Redesigning a minibinder for a sensory rhodopsin transducer

The target is a sensory rhodopsin transducer from Chloroflexota, with this sequence: MSPDGAAVWFIPDAYLARPAGDDPVYKNHEAICILNTTDADADIRLDLYFADREPVEDVRITVSAKRCVHVRMDDPAQIGGCVIPFDTPYGVRVRSSVPIIVQYSRMYATTHNISLMTTMAHAVD

The starting minibinder is: GEFKAANIILSYKLADGEEKEFLYEVEGFKIRIIATQDKGISLSTVYVYDKDGNFLNEQHFETINKDFDPDKENEYEIMVMAWN

Computed backbone of the complex, before any changes:
Amino acid sequence: MSPDGAAVWFIPDAYLARPAGDDPVYKNHEAICILNTTDADADIRLDLYFADREPVEDVRITVSAKRCVHVRMDDPAQIGGCVIPFDTPYGVRVRSSVPIIVQYSRMYATTHNISLMTTMAHAVD
Amino acid sequence: GEFKAANIILSYKLADGEEKEFLYEVEGFKIRIIATQDKGISLSTVYVYDKDGNFLNEQHFETINKDFDPDKENEYEIMVMAWN
Repeated sequence: MSPDGAAVWFIPDAYLARPAGDDPVYKNHEAICILNTTDADADIRLDLYFADREPVEDVRITVSAKRCVHVRMDDPAQIGGCVIPFDTPYGVRVRSSVPIIVQYSRMYATTHNISLMTTMAHAVD
Repeated sequence: GEFKAANIILSYKLADGEEKEFLYEVEGFKIRIIATQDKGISLSTVYVYDKDGNFLNEQHFETINKDFDPDKENEYEIMVMAWN
């Protein structure tokens, strides 16, 4: 039987741009969107990889059974106190105790433009 | 692998239902963008390929220009990530 989703996902193109202004609604941020369709809580481990420094591994979050959540990477409270450095490319490996589905999004706001980007993460079984 | 963040400014004026294709090369990556417009919102799909033409990723952008003018070309800035 094929599960809904996969236990391991990759987002190789994450980037949290420093806010360019003080607009409280349209500011730079990122989210990892996780869908858990199973009957069990998903114990998630995030592993962050950088070009020029040691990785940050085993950042723990939980996505309850039968829930879809947006995890804000710009909010340390949502990622176990981890602070993502601004303007620094990084990759994310998402490991889960149950099969999940993962999407990545980023808002890029400038003085004149507001751009929302989305992409599915890459799954590996 | 290589990793690049690129700011791309799309400049266009489109009638409803029109598409415009943009082709860029950025330090060994080929970038194809299909842009359209709906009521002043730029909708673009970005396809990223390596230098040999292998598909790498697909990114989707919805962009609002706060100074949108329907009578002129408008600029839409997106930040594309490319890697291999």

All structures and binding effects here are computed predictions, and none has been measured in an experiment.

The first mutant combines H60S and N65E, which basically push predicted binding downward. Both sit in the binder's fifth strand, where one shrinks a ring to a small hydroxyl side chain and the other adds negative charge. Neither design docks convincingly, so contacts cannot explain the drop. The starting design remains the parent, the best design so far and the base for each new mutant.

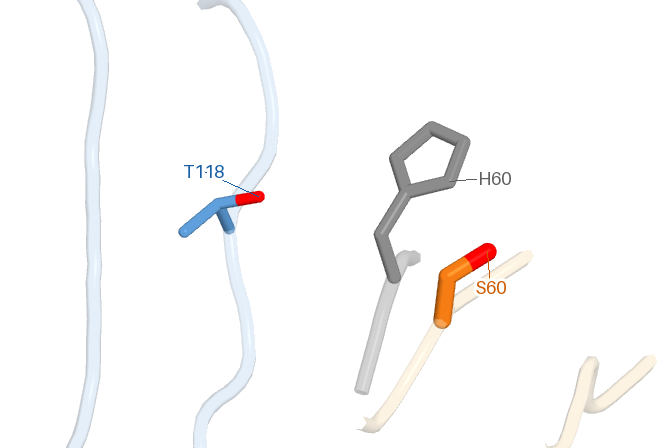
H60S near target T118, with the old side chain in gray, the new one in orange and target residues in blue. In every panel, a dashed line is a polar contact in that particular model; the text goes by what most predictions agree on, which may be fewer bonds.

If K66W is applied to the parent, binding is expected to go down. A flexible, positively charged loop residue becomes a bulky aromatic one. With no reliable placement on the target before or after, the cause stays open.

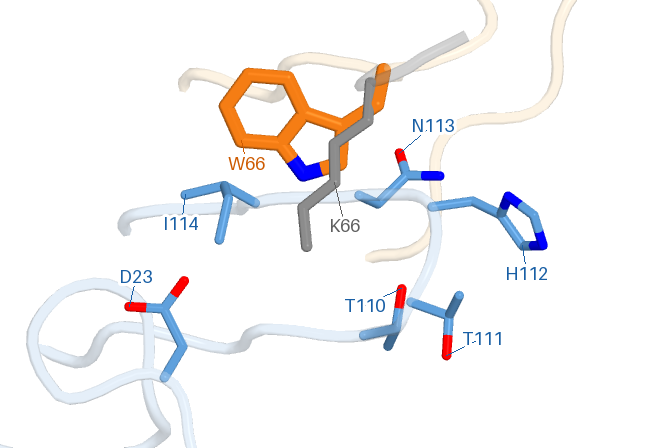
K66W with target D23, T110, T111, H112, N113 and I114.

With F61W and M79F, the binder likely ranks alongside the parent. These replacements put larger rings on the fifth and sixth strands, but the binding geometry is still uncertain, and neither is kept.

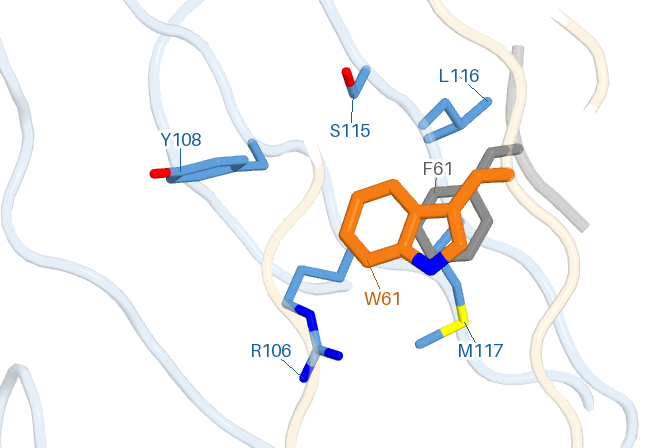
F61W with target R106, Y108 and S115 through M117.

The pair H60D and E77N is predicted to be affinity-neutral. It adds an acid to the fifth strand and removes one from the sixth. The binder still has no clear position on the target, and the parent stays.

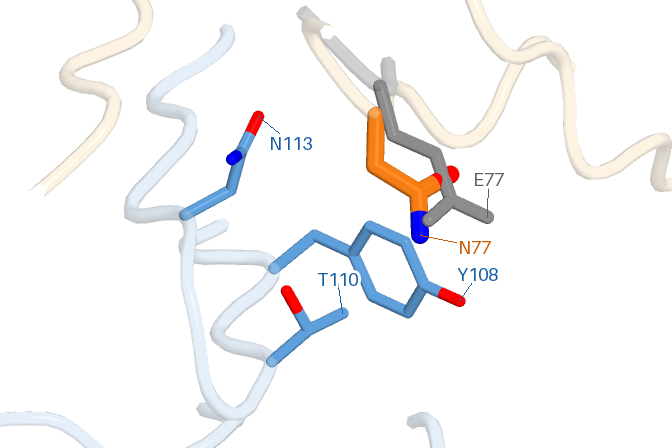
E77N with target Y108, T110 and N113.

For E62F with N65L, the predicted outcome is a loss of affinity. Two polar side chains on the fifth strand turn hydrophobic, without producing a trustworthy complex that could show why this hurts.

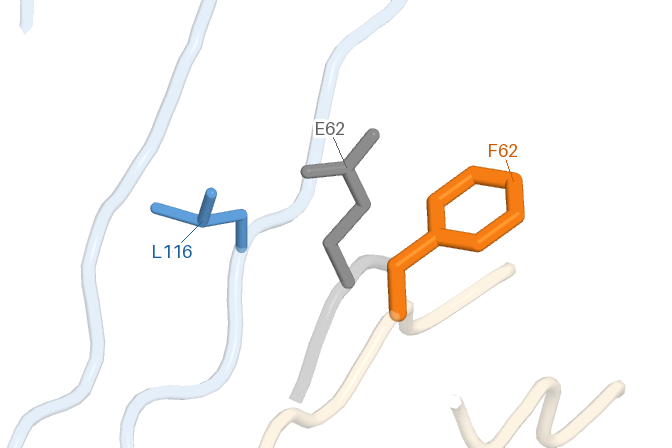
E62F beside target L116.

Carrying E62K, the binder forms a modelled interaction that about matches the parent's. Reversing this charge leaves the docking unresolved, so the tie says little about what the position prefers.

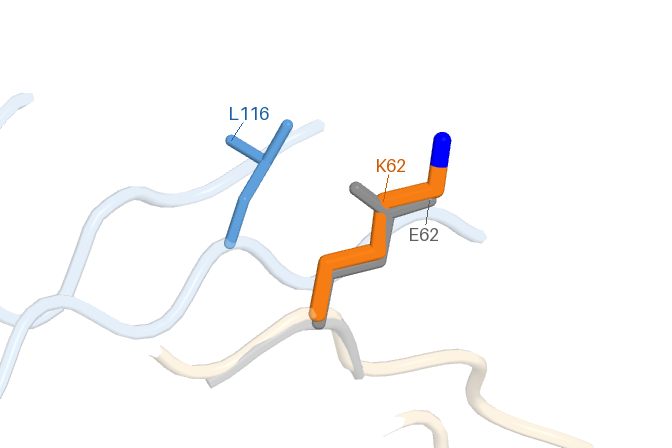
E62K beside target L116.

Basically, N7I and N57H push predicted binding far upward. A well-defined complex now appears. I7, on the binder's first strand, rests against target D13 and Y15 and hydrogen bonds to D13 through its backbone. H57, on the fifth strand, makes no consistent contact with the target. It is tempting to credit the isoleucine, but the replacements arrive together, and the histidine could act indirectly. Both go into the new parent.

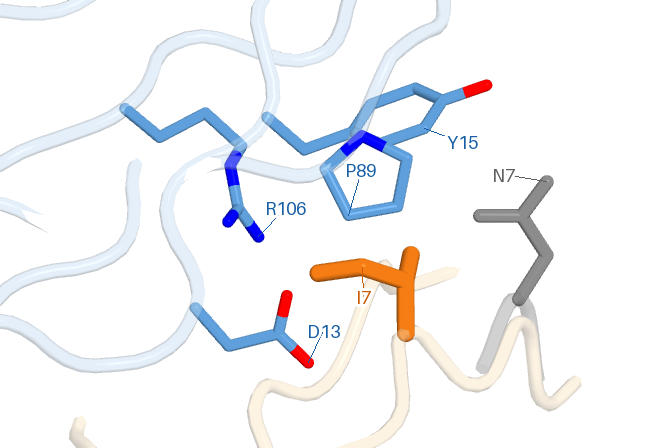
N7I with target D13, Y15, P89 and R106, the earlier binder overlaid on the mutant's pose.

If F61I and E75D are applied, binding is expected to fall. Locally, little changes: residue 61 still leans on target M117, and the backbone of residue 75, in the sixth strand, still bonds to target N113. Elsewhere, binder A6 and I7 lose their backbone hydrogen bonds to target D13, and binder E58 loses its bond to target T119. The smaller side chains may let the binder settle differently.

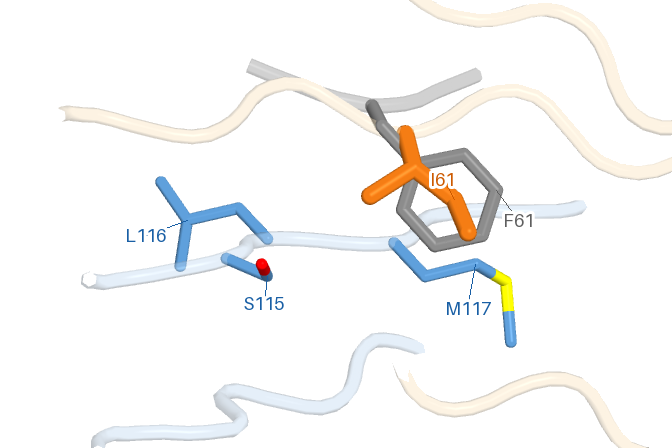
F61I with target S115, L116 and M117.

With I64V and M81L, the binder likely ranks below the parent. V64 preserves the fifth strand's backbone pairing with target I114. On the sixth strand, M81 lies against target I11, D13 and Y104, whereas L81 touches D13, R106 and M117. Binder I7 gains target P89, but binder W83 loses target H122. Branched leucine may fit less well than the longer methionine, though the valine could also be responsible.

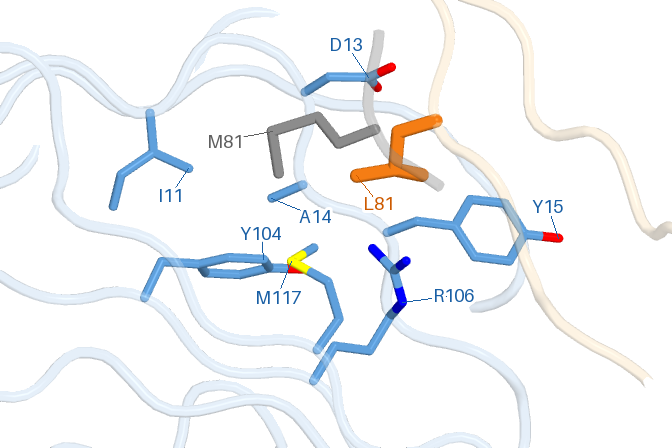
M81L with target I11, D13, A14, Y15, Y104, R106 and M117.

Together, A5F and I78M are predicted to be affinity-reducing. On the first strand, F5 keeps alanine's contact with target D13 and adds P89, while residue 78 only grazes target Y108 and S115 in either form. Binder I9 picks up target Y108, and binder M81 picks up target Y15 and R106. However, binder F3 leaves target P12, and the backbones of A6 and I7 release target D13. The new ring may displace the first strand, at a cost the added contacts do not repay.

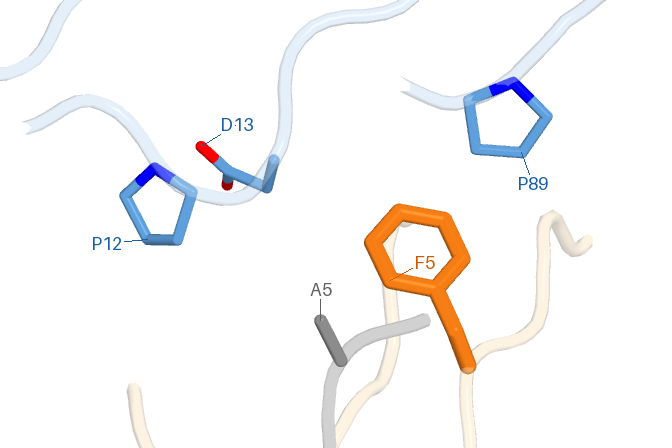
A5F with target P12, D13 and P89.

For I7F with D67Y, the predicted outcome is a large loss of affinity. In the parent, I7 sits against target D13 and Y15, and the loop residue D67 hydrogen bonds to target H112. With aromatic rings at both sites, the binder no longer has a dependable placement. Crowding at the first site and a missing polar partner at the second are both plausible.

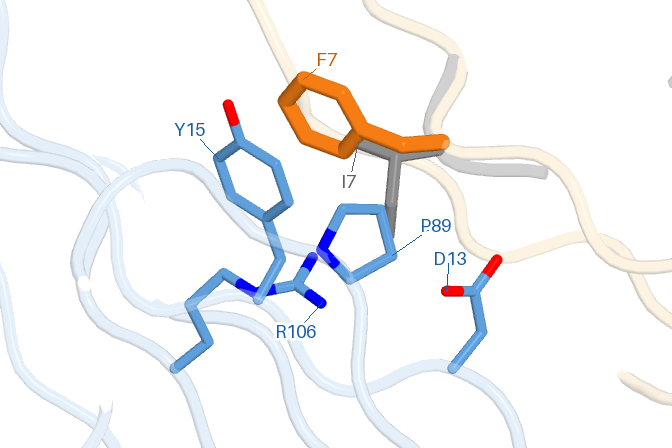
I7F with target D13, Y15, P89 and R106, the mutant overlaid on the parent's pose.

Carrying I7T and E77L, the binder forms a far weaker modelled interaction than the parent, and its position becomes uncertain. The parent's E77, on the sixth strand, lies along target Y108 and hydrogen bonds to it, while its backbone bonds to target N113. Leucine cannot make the side-chain bond, and threonine offers target Y15 less surface than isoleucine does. Either could contribute.

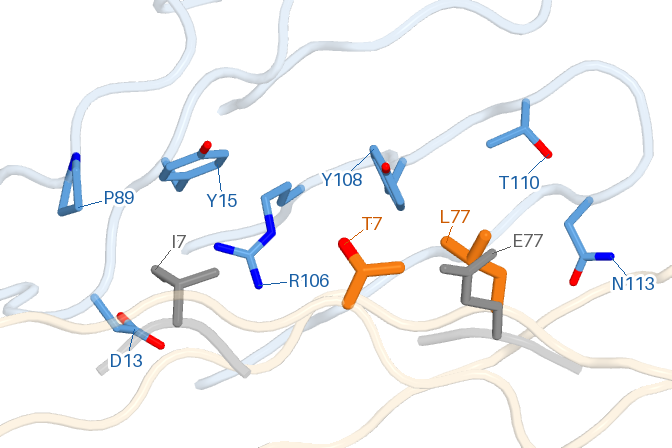
E77L and I7T with target D13, Y15, P89, R106, Y108, T110 and N113.

Basically, Q59M nudges predicted binding upward by a clear margin. This fifth-strand residue touches target M117 and T119 both before and after, so the gain probably reflects better-matched chemistry. Methionine replaces a polar amide with a hydrophobic chain of similar reach, which suits a neighboring methionine and a threonine methyl group. Binder M81 loses touch with target I11, yet this mutant becomes the parent.

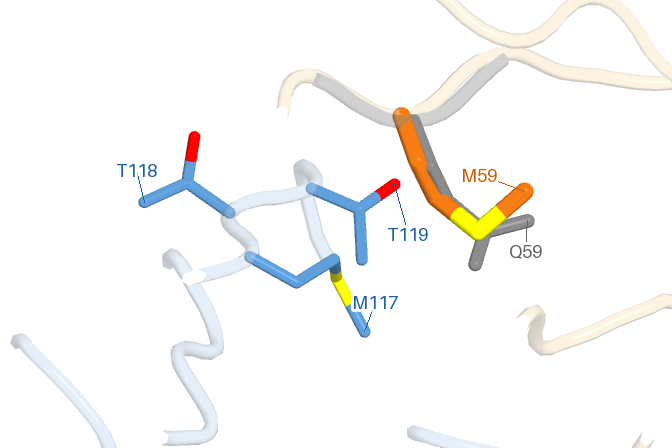
Q59M with target M117, T118 and T119.

If H60F and M81P are applied, binding is expected to drop steeply. No convincing complex remains. The parent's H60 pairs backbone to backbone with target T118, and its M81 rests on target D13 and Y104. Phenylalanine could in principle keep that pairing, whereas proline lacks a backbone NH and tends to disrupt strands. Proline is therefore the likelier culprit, although it is not tested alone.

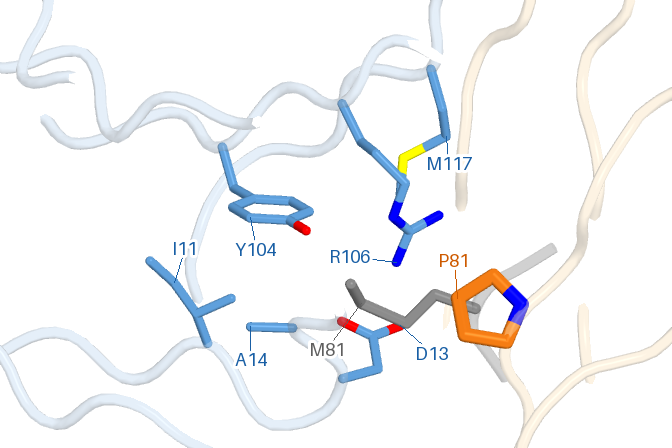
M81P with target I11, D13, A14, Y104, R106 and M117.

With D67T, the binder likely ranks far below the parent. Aspartate hydrogen bonds to target H112, while threonine merely brushes it. As this is a single replacement, it points directly to the loop's aspartate, whose carboxylate seems to suit the histidine much better than a hydroxyl does. Losing D67 might also account for much of the earlier I7F and D67Y result.

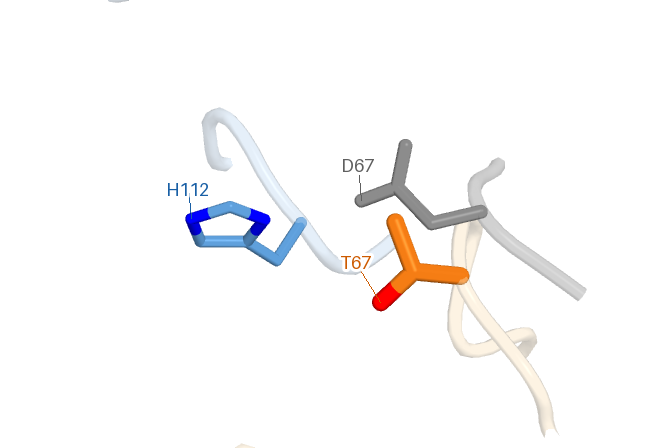
D67T beside target H112.

The replacement I78H is predicted to be affinity-neutral. Isoleucine is only in glancing contact with target Y108 and S115, and histidine skims just S115, which fits a peripheral role. Binder A5 loses its contact with target D13, the I7 backbone loses its bond to D13, and binder E77 loses its bond to target Y108. Evidently these contacts can lapse without an obvious penalty. The parent keeps I78.

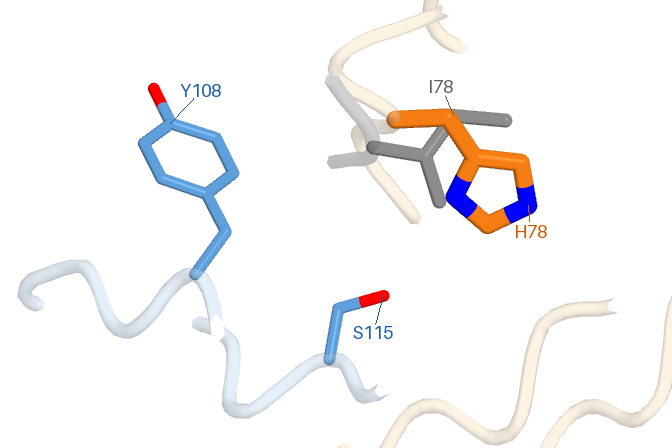
I78H with target Y108 and S115.

For I7Y with D67Q, the predicted outcome is a large loss of affinity. Y7 gives up target D13 and Y15 and lies against Y108 instead, and Q67 scarcely reaches target H112. Binder A5 and A6 also lose target D13, and binder M59 loses target T119, although M81 gains target Y15. The first strand appears to shift, but the missing aspartate could be enough to explain the drop.

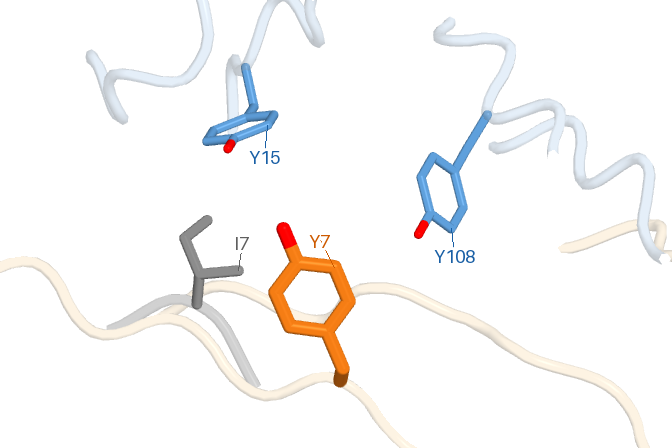
I7Y with target Y15 and Y108, the parent overlaid on the mutant's pose.

Carrying F61T and M81R, the binder forms a far weaker modelled interaction and has no settled placement. Threonine removes the ring that covers target M117, and arginine puts a charge where methionine meets target D13 and Y104. Stripping hydrophobic surface from two strands at once is a plausible cause, and the nearby acid D13 does not appear to compensate.

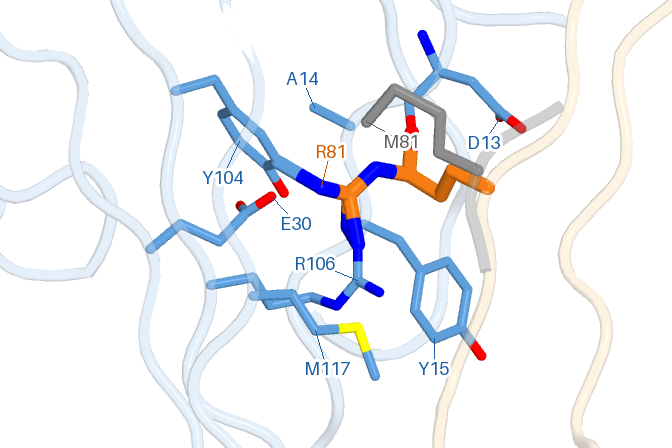
M81R with target D13, A14, Y15, E30, Y104, R106 and M117.

Basically, I7N and T63I push predicted binding upward. N7 keeps the backbone bond to target D13 and the contact with Y15, and its amide adds hydrogen bonds to the backbone and side chain of D13 and to target R106. On the fifth strand, I63 gives up threonine's hydrogen bond to target S115 but still lies against N113 and S115. Binder M81 regains target I11. The amide seems well suited to its charged neighbors, though the gain cannot be divided between the replacements. Both are kept, and since asparagine is the starting residue, isoleucine at position 7 is not required for a well-defined complex in this background.

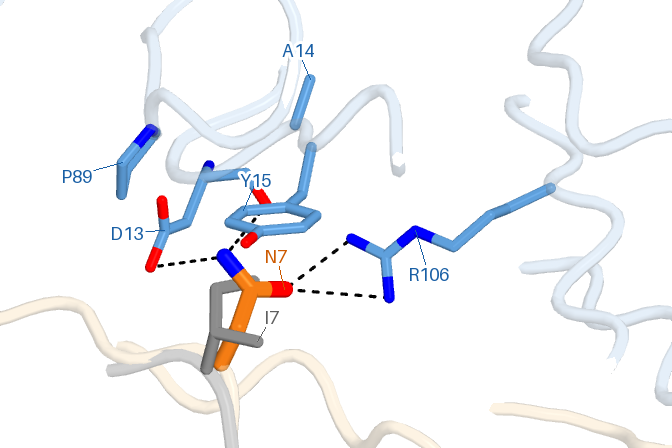
I7N with target D13, A14, Y15, P89 and R106.

That mutant is the best design overall. It differs from the start by N57H, Q59M and T63I, docks with confidence, and is predicted to bind far better. Its sequence is: GEFKAANIILSYKLADGEEKEFLYEVEGFKIRIIATQDKGISLSTVYVYDKDGNFLHEMHFEIINKDFDPDKENEYEIMVMAWN

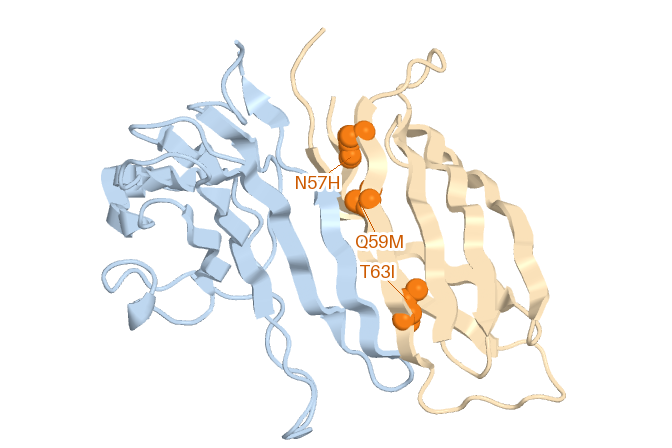
The whole final complex, with the target in pale blue, the binder in pale orange and side chains that differ from the start as orange spheres.

For this target, the predictions favor a binder that pairs with an exposed strand edge. Binder H60, E62 and I64 bond backbone to backbone with target T118, L116 and I114, and K66 continues the pairing at H112. The side chains in between are hydrophobic: binder M59 and F61 cover target M117, and I63 meets target N113 and S115. Methionine at 59 is the one improvement shown in isolation. In the following loop, the predictions strongly favor aspartate at 67, facing target H112.

The binder's sixth strand supplies more packing, with E77 on target Y108, M79 on Y15, R106 and Y108, M81 on I11, D13, Y104 and M117, and W83 on P12 and H122. Flexible methionine looks the safest choice at 81. The first strand lies along target P12, D13 and Y15, where the favored design has a small alanine at 5 and a hydrogen-bonding asparagine at 7. Binder H57 is worth retaining, though its role is unexplained.

The clearest thing to avoid is losing D67. The predictions also lean against aromatic rings at 5 or 7, smaller side chains at 61, leucine at 77, and leucine, proline or arginine at 81, although each of those warnings comes from a mutant with two replacements.